Target, a bacterial glutaredoxin: MAANIEIYTWSTCPFCIRAKALLDKKQAEYQEYTIDGDDVEREKMAKRANGRRSLPQIFIKDQHIGGCDDLYELEDQGKLDQLLEV

Starting antibody Fv, heavy and light variable domains: VH: QVQLQQWGAGLLKPSETLSLTCAVYGGSLRNHRWSWIRQPPGKGLEWIGEISHSGRTTYNPSLKSRVTMSVDTSKNQFSLKVSSVTAADTAVYFCARRDDYLHGFDVWGKGTTVTVSS VL: QSVLTQPPSASGTPGQRVSISCSGSSSINDDGWVWWYQQLPGTAPKLLIFANDKRPSGVPDRFSGSKSGTSASLAISGLRSEDEADYYCAALDSDFTHWVFGTGTKVTVL

In silico complex, binder last:
């Protein structure tokens, strides 16, 4: 059973592309919310993301992971595979 | 308003280790990334690397074998070491914040001139 | 390994528009972003443009950025003597991991 993964993005954001590339490499399924120019959705994201407004923001099992750098940090630590599993 | 203050020895001999420190005032190390960027005399900017508040680093591949960055969260500081310096390491060295929102370098130190004698 | 190429110099008279190009096919593409920095003589760089065409708070709207294909451009309209500086583009490498600065452009106000 796969973990619930959500990612907030802008359509042309290189950090969003890099984060999705890692998730795709893991063959993970995620729900993407592309929020270009939508300040209401960005504020909703920020409330879930402990006040962070940068893109992307990633949530696994409703826990705030952070952005692209935070996702790759988990991969470098060997912790990402465990988080992606139920 | 976030400000960066940097210091370190400015004159080195070849083979010595360059060591610089940057203190962050008026803000937290969290969520942002913290970089060192250098500029040889009369030349352009070269990114050296960045570090997170947790100590995770990413380095310019051309310098990676000689570069170590560290963070001291209790002092709100981060540091750069460059080993085995040569005259090619002569430059002004800047610390900079890579802002979480802008993803760009929005706050810079004033620079430290480092000269490696030939 | 990526290189961002800029013209070494550009010039104009007060009130004119000056444009600076930044080229680098591996770093500037449909998916990449370009940042621009201004460096006044003897000072640290200052962020002018992020995400291709956006200005941080406090940057005058006479500075504008654009990106098309493998090239980006910074334009300075209404050129002023205080705009005399070096200008650098920046982008991430093709993996979006490592920062690359452009070769730099000296803008002279005649």
């Amino acid at each position: 059973m796969a973990a619930n993964i959500e990612i907030y993005t802008w359509s042309t954001c290189p950090f969003c592309i890099r984060a999705k590339a890692l998730l795709d490499k893991k063959q993970a399924e995620y729900q993407e919310y592309t929020i270009d120019g939508d300040d209401v959705e960005r504020e909703k994201m920020a409330k879930r993301a402990n006040g962070r407004r940068s893109l992307p923001q990633i949530f696994i099992k409703d826990q705030h992971i952070g952005g692209c750098d935070d996702l790759y940090e988990l991969e470098d630590q060997g912790k990402l595979d465990q988080l992606l599993e139920v | 308003q976030v400000q960066l203050q940097q210091w370190g020895a400015g004159l080195l001999k070849p083979s010595e280790t360059l060591s610089l420190t940057c203190a962050v005032y008026g803000g937290s190390l969290r969520n942002h990334r913290w970089s060192w960027i250098r500029q040889p005399p009369g030349k352009g900017l070269e990114w050296i690397g960045e570090i997170s508040h947790s100590g995770r680093t990413t380095y310019n591949p051309s310098l990676k074998s000689r570069v170590t960055m560290s963070v001291d969260t209790s002092k709100n500081q981060f540091s750069l070491k460059v080993s085995s310096v040569t005259a090619a390491d002569t430059a002004v060295y800047f610390c900079a914040r890579r802002d979480d929102y802008l993803h760009g370098f929005d706050v810079w130190g004033k620079g430290t001139t480092v000269t490696v004698s030939s | 390994q990526s290189v961002l190429t800029q013209p070494p110099s550009a010039s104009g008279t007060p009130g004119q528009r000056v444009s600076i190009s930044c080229s680098g096919s591996s770093s500037i593409n449909d998916d990449g972003w370009v940042w621009w920095y201004q460096q006044l003589p003897g000072t640290a760089p200052k962020l002018l443009i992020f995400a291709n065409d956006k200005r941080p708070s406090g940057v005058p709207d006479r500075f504008s950025g654009s990106k098309s294909g493998t090239s980006a451009s910074l334009a300075i309209s209404g050129l002023r003597s205080e705009d005399e500086a070096d200008y650098y583009c920046a982008a991430l490498d093709s993996d979006f991991t490592h920062w690359v600065f452009g070769t730099g452009t000296k803008v002279t106000v005649l």

The site on the target had a largely hydrophobic patch running through W10, T12, C13, P14, F15 and I17, with R18 beside it. It also took in a basic region made of R42 and the loop R52, R53, S54 and L55, and an acidic helical face carrying D69, D70, E73 and D76 around Y72.

Binder residues are labelled heavy or light and numbered sequentially along each chain, not by an antibody scheme. All structures and binding effects here were model predictions, so experiments might show something different. Each variant was made from the best design so far, the incumbent, and compared with it.

The first variant was heavy D100E, in CDR-H3, where the aspartate formed a salt bridge with target R52 and a hydrogen bond with target S54. The edit seemed to enhance predicted affinity, and it was carried forward. Glutamate kept both interactions and also packed against target S54, so its extra methylene probably let the same charge sit more comfortably. Elsewhere, heavy R56 met target Y72, heavy R98 replaced light W35 against target F15, and light G32 took over from light W33 in bonding to the backbone of target T12.

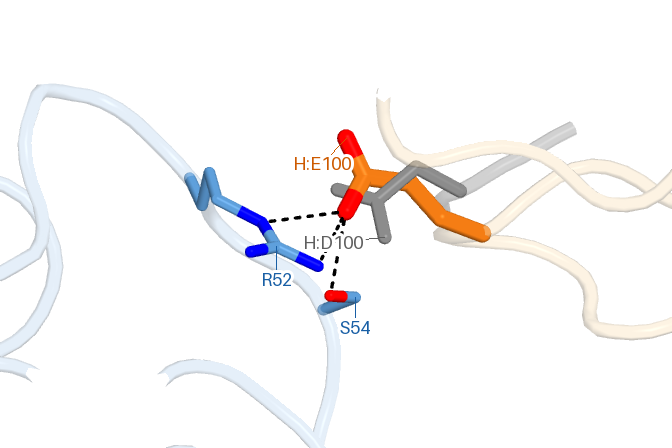
Heavy D100E, with the old side chain in gray, the new one in orange, and target R52 and S54 in blue. Here and below, any dashes link polar atoms that lie close in one sampled model; only those that persist from model to model count as bonds in the text.

Next came heavy S52K + light G32S. The CDR-H2 serine had no steady target contact, while the CDR-L1 glycine made that backbone bond to target T12. The computed call: far worse. The model could not place the binder reliably, so there were no new contacts to read. A side chain may have disturbed a backbone shape that suited glycine, but that edit was not tested alone.

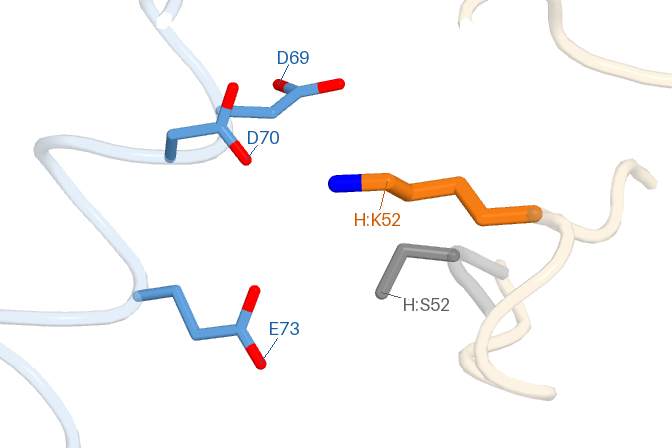
Heavy S52K with target D69, D70 and E73.

Heavy S52K was then tried by itself, again replacing the uninvolved serine. Under this edit, the interface was predicted to become weaker. Yet the lysine formed salt bridges with target D69, D70 and E73. In exchange, heavy R33 stopped packing against target D69 and heavy S54 lost its hydrogen bond to target E73. With heavy R33 and R56 already on this acidic face, another cation may have mostly competed with its neighbours.

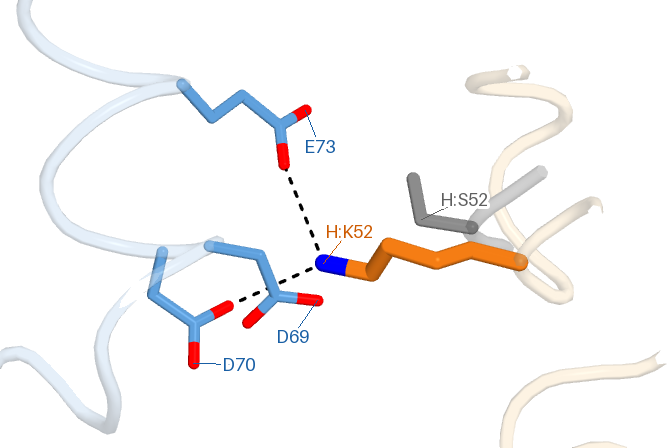
Heavy S52K beside target D69, D70 and E73.

Heavy S52K + heavy R56F + light D31N put the same edit in different company. Heavy R56, also in CDR-H2, had lain against target Y72 and E73 and paired with D76, but sat near the like charge of target R18. Light D31, in CDR-L1, touched target I17. This variant was modelled as likely a better binder than the incumbent, and all three edits were kept. The lysine bridged target D70 and E73, the phenylalanine covered target Y72, E73 and D76, and the asparagine stayed on target I17. Removing the arginine plausibly eased repulsion and made the lysine more useful, though the light edit may also have contributed.

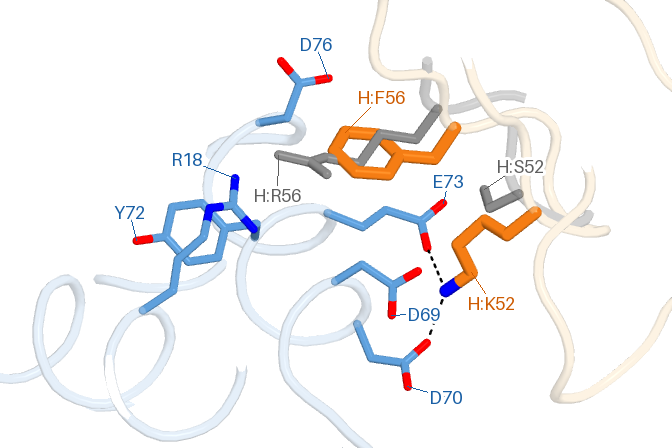
Heavy R56F and S52K with target R18, D69, D70, Y72, E73 and D76.

Heavy R33M + light T97N followed. The CDR-H1 arginine bridged target D69 and D70 but lay close to target R52, and the CDR-L3 threonine packed against and hydrogen-bonded to target R18. Adding the pair was expected to make binding tighter, and it became the incumbent. Methionine kept the packing on target D69, heavy K52 gained a salt bridge to that aspartate, and heavy E50 no longer sat close to it. Asparagine did what threonine had done. A reasonable reading was that the lysine could now serve the acidic cluster without an arginine nearby repelling target R52, although neither edit was isolated.

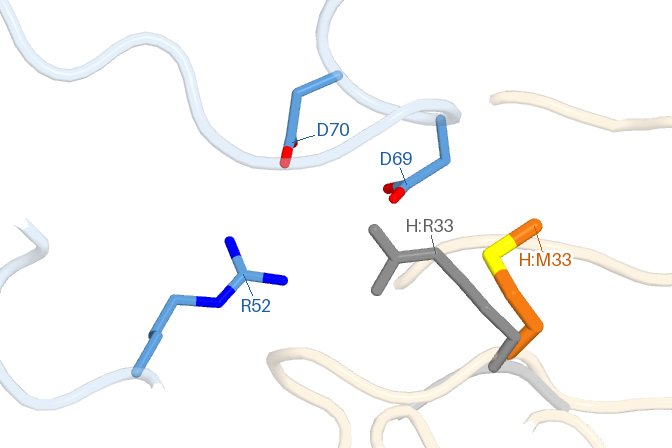
Heavy R33M with target R52, D69 and D70.

Heavy K52N + heavy F56R changed the lysine that bridged target D69, D70 and E73, along with the ring lying on target Y72, E73 and D76. Predicted affinity afterwards stood below that of the incumbent. Asparagine offered only a hydrogen bond to target E73, and arginine regained both its salt bridge to target D76 and its proximity to target R18. That bridge apparently could not make up for the other changes.

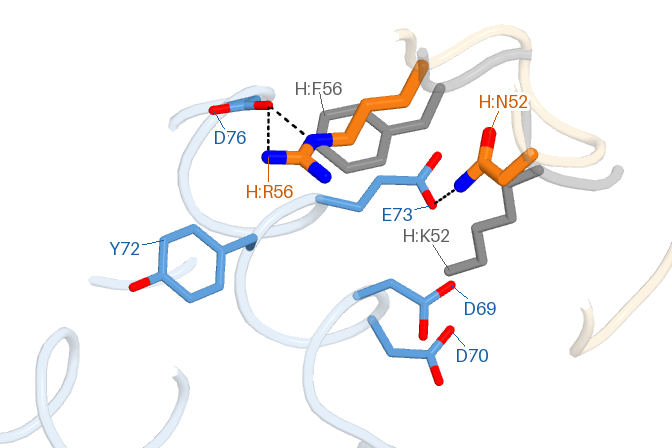
Heavy F56R and K52N with target D69, D70, Y72, E73 and D76.

In heavy H103I + light N97W, the outgoing CDR-H3 histidine rested on target F15 and hydrogen-bonded to the backbone of target L55, while the asparagine bonded to target R18. The pair seemed to diminish predicted affinity. Isoleucine still touched target F15, and tryptophan lay against target R18 and Y72, but both side-chain hydrogen bonds were gone. Added hydrophobic surface was probably a poor exchange for well-placed polar groups.

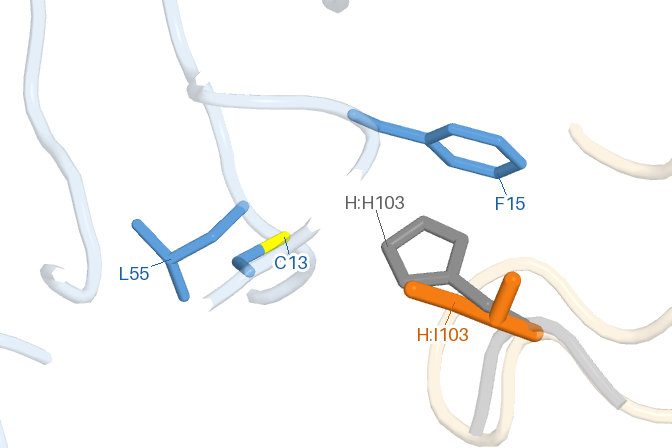
Heavy H103I with target C13, F15 and L55.

Heavy N31S + heavy R98D + light F96Y involved three loops. Heavy N31 had contacted target R52, heavy R98 lay on target F15, and light F96 nestled against target P14, I17 and R18. The model's call: far worse. No dependable bound arrangement emerged, so contacts could not explain it. Reversing a charge near target D69, which heavy R98 had bridged in the starting design, was one possible cause.

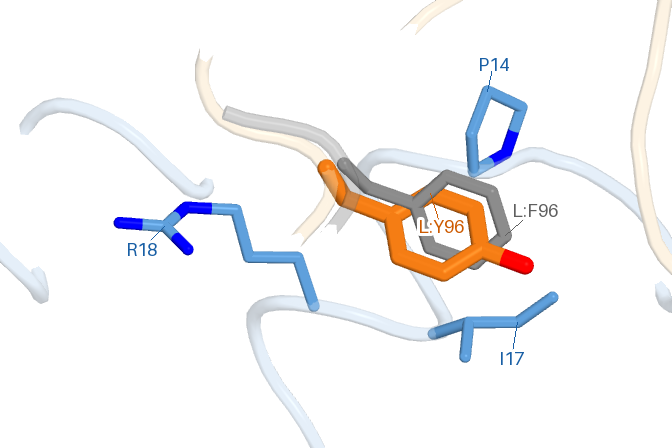
Light F96Y, laid onto the earlier design's pose, with target P14, I17 and R18.

Heavy Y101F removed the hydroxyl from a CDR-H3 ring that leaned on target W10 and R42. With this edit, the modelled interface became neither stronger nor weaker, and the incumbent kept its tyrosine. Phenylalanine made the same contacts, suggesting that the hydroxyl added little.

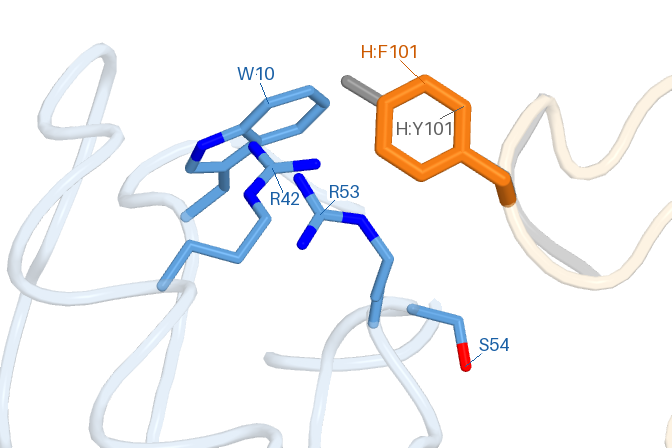
Heavy Y101F with target W10, R42, R53 and S54.

Light L92V shortened a CDR-L3 side chain that touched target P14 and F15. By prediction, it was likely a poorer binder than the incumbent. Valine held on to target F15 but not P14. Light F96 also lost target P14, light N31 lost target I17, and light D95 lost its backbone bond to target R18. Although light W35 gained contact with target F15, leucine's reach appeared to help seat the surrounding light loops.

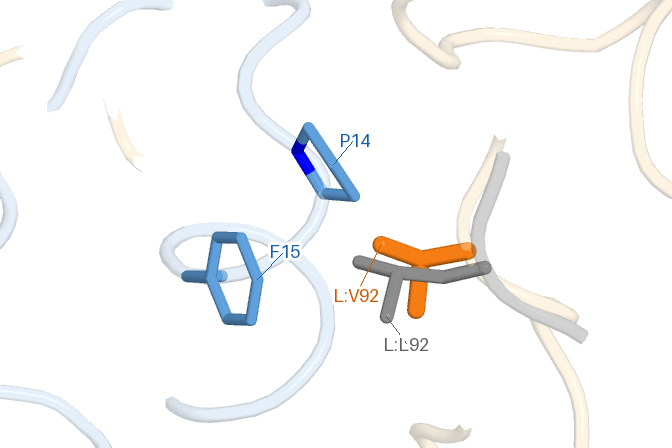
Light L92V with target P14 and F15.

Heavy E100W + light D95Q + light N97Y replaced the glutamate that engaged target R52 and S54, plus two residues bonded to target R18, the aspartate through its backbone. Adding these edits was expected to make binding weaker. Tryptophan merely lay against target R52, glutamine made no lasting contact, and tyrosine touched target F15 and R18 without the hydrogen bond. Losing polar partners for both target arginines was a likely cost, though its division among the edits was unknown.

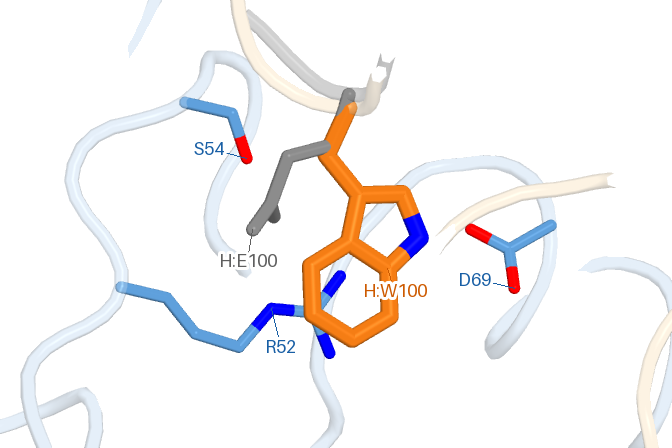
Heavy E100W with target R52, S54 and D69.

Heavy Y101K + light W33M exchanged two aromatics. The tyrosine contacted target W10 and R42, and the CDR-L1 tryptophan spanned target W10, T12, C13 and P14, with a hydrogen bond to T12. The pair seemed to diminish predicted affinity greatly. Lysine only grazed target S54, and methionine lost target W10 and the hydrogen bond. Neither position now covered target W10, which may have mattered, as may putting a cation near the target's basic region.

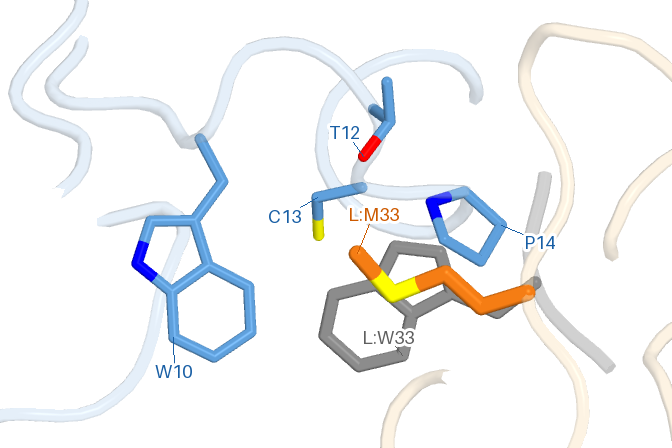
Light W33M with target W10, T12, C13 and P14.

Heavy K52S restored the original serine in place of the lysine bridging target D69, D70 and E73. The predicted call: worse. Serine only brushed target E73, and although heavy R98 picked up target D69, heavy E50 again sat near that like charge. The lysine that had hurt earlier was therefore helping here, probably because heavy R33 and R56 were gone. An edit's value can reverse when its neighbours change.

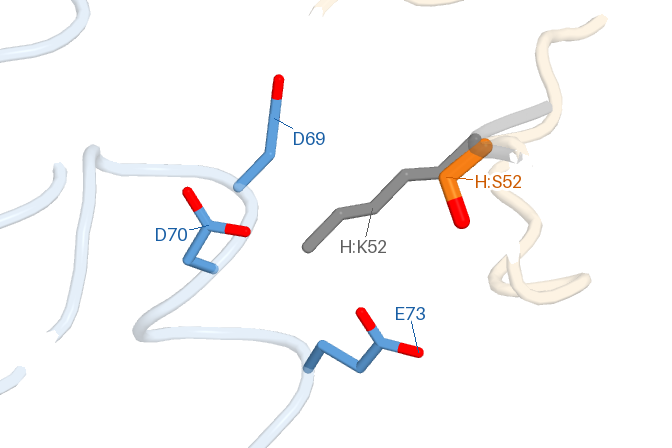
Heavy K52S with target D69, D70 and E73.

Heavy K52N + light L92V altered both the lysine on the acidic cluster and the leucine on target P14 and F15. Under these edits, the computed interface became much weaker. Asparagine had just a hydrogen bond to target E73, valine reached only target F15, and light N97 lost its bond to target R18. The drop was larger than for light L92V alone, consistent with losses accumulating on separate parts of the site.

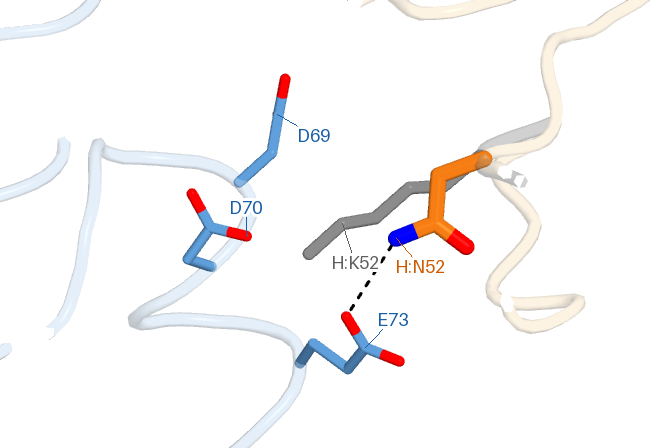
Heavy K52N with target D69, D70 and E73.

Heavy N31E + heavy Y101D put acids where asparagine had touched target R52 and tyrosine had touched target W10 and R42. The variant was modelled as likely on par with the incumbent and was not kept. Glutamate found no steady partner, aspartate hydrogen-bonded to the backbone of target S54, and heavy E100 lost its own bond to that serine. Negative charge near the basic region may have offset the lost packing, so the ring looked dispensable in this combination.

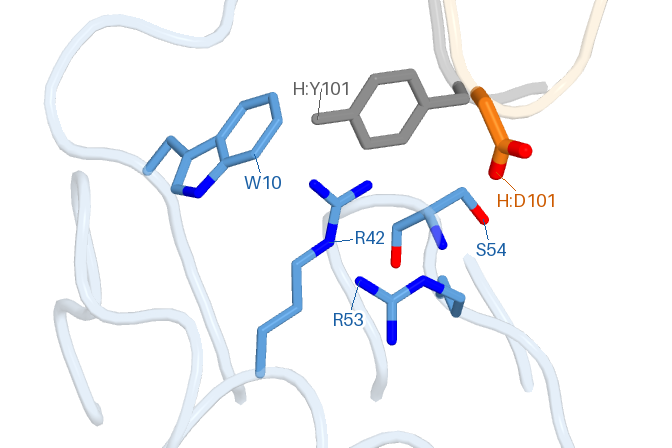
Heavy Y101D with target W10, R42, R53 and S54.

Heavy K52S + heavy F56R returned the lysine on the acidic cluster and the ring on target Y72, E73 and D76 to their starting identities. Computed affinity afterwards stood below that of the incumbent. Serine scarcely reached target E73, while arginine bridged target D76 but again approached target R18. Since heavy K52S alone had also been worse, this said little about the arginine's separate cost.

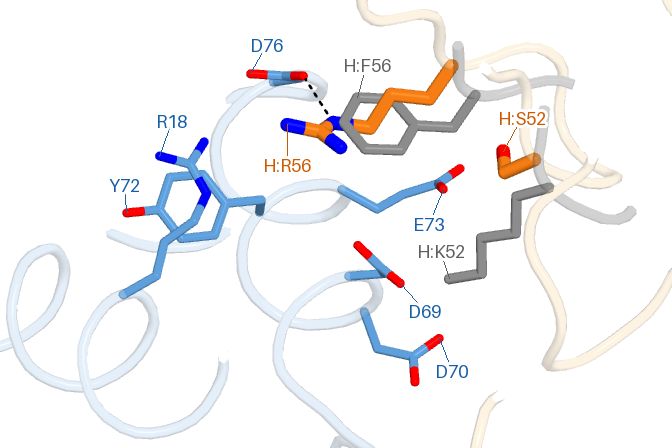
Heavy F56R and K52S with target R18, D69, D70, Y72, E73 and D76.

Light N31K + light N97T changed the asparagines that contacted target I17 and R18, respectively. The pair seemed to leave predicted affinity intact, and the incumbent stayed. Lysine only skimmed target T12 and I17, and threonine preserved the packing and hydrogen bond with target R18. Both positions appeared to tolerate these swaps, which hinted, without proving, that heavy R33M had mattered more than light T97N earlier.

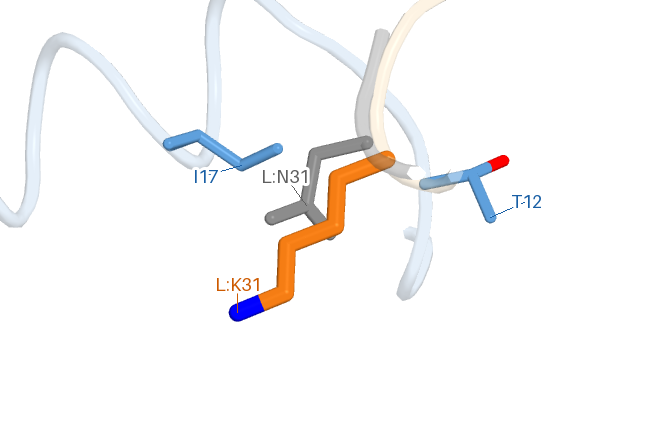
Light N31K with target T12 and I17.

Heavy K52H + heavy F56T + light N31D replaced the lysine on target D69, D70 and E73, the ring over target Y72, and the asparagine on target I17. The computed call: far worse. The model settled on no trustworthy complex, leaving the reason uncertain. A mostly neutral histidine and a small threonine would plausibly have given up both charge pairing and packing along the acidic face.

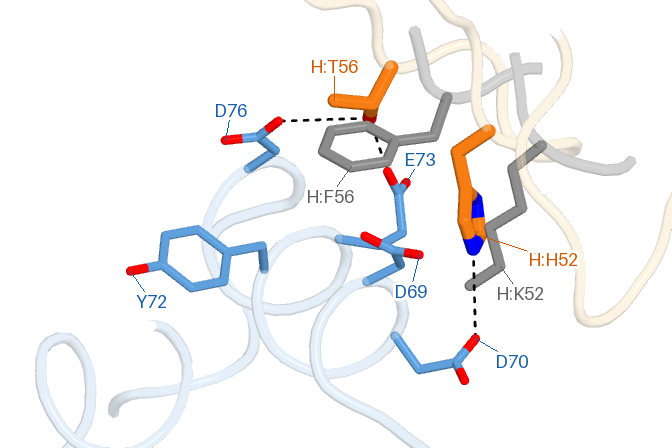
Heavy K52H and F56T with target D69, D70, Y72, E73 and D76.

The best design overall was the fifth variant, carrying heavy R33M + S52K + R56F + D100E and light D31N + T97N. It was predicted to bind far better than the start, with a confidently modelled interface.

Its sequence: VH: QVQLQQWGAGLLKPSETLSLTCAVYGGSLRNHMWSWIRQPPGKGLEWIGEIKHSGFTTYNPSLKSRVTMSVDTSKNQFSLKVSSVTAADTAVYFCARRDEYLHGFDVWGKGTTVTVSS VL: QSVLTQPPSASGTPGQRVSISCSGSSSINDNGWVWWYQQLPGTAPKLLIFANDKRPSGVPDRFSGSKSGTSASLAISGLRSEDEADYYCAALDSDFNHWVFGTGTKVTVL

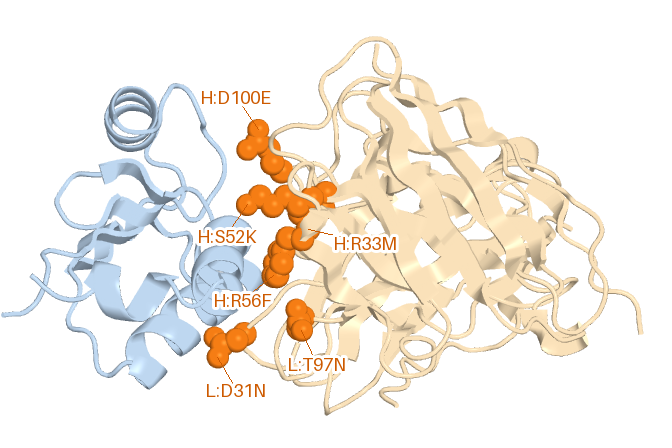
The whole final complex, with the target in pale blue, the binder in pale orange, and side chains that differ from the start as orange spheres.

On this target's acidic face, the predictions favored a lysine at heavy 52, provided it had uncharged packing neighbours such as methionine at heavy 33 and phenylalanine at heavy 56. At the basic loop, they favored glutamate over aspartate at heavy 100, with heavy H103 bonding to the target backbone. The hydrophobic patch was best served by leucine at light 92 alongside the aromatics light W33 and F96, and target R18 by a small hydrogen-bonding residue at light 97. Heavy 101 and light 31 allowed some variety.

The predictions argued against crowding cations on the acidic face and against shortening light L92. On the weaker evidence of combined edits, they also disfavored trading polar contacts for hydrophobic bulk, replacing light G32 or W33, making heavy 98 acidic, and pointing a lysine toward the target's basic region.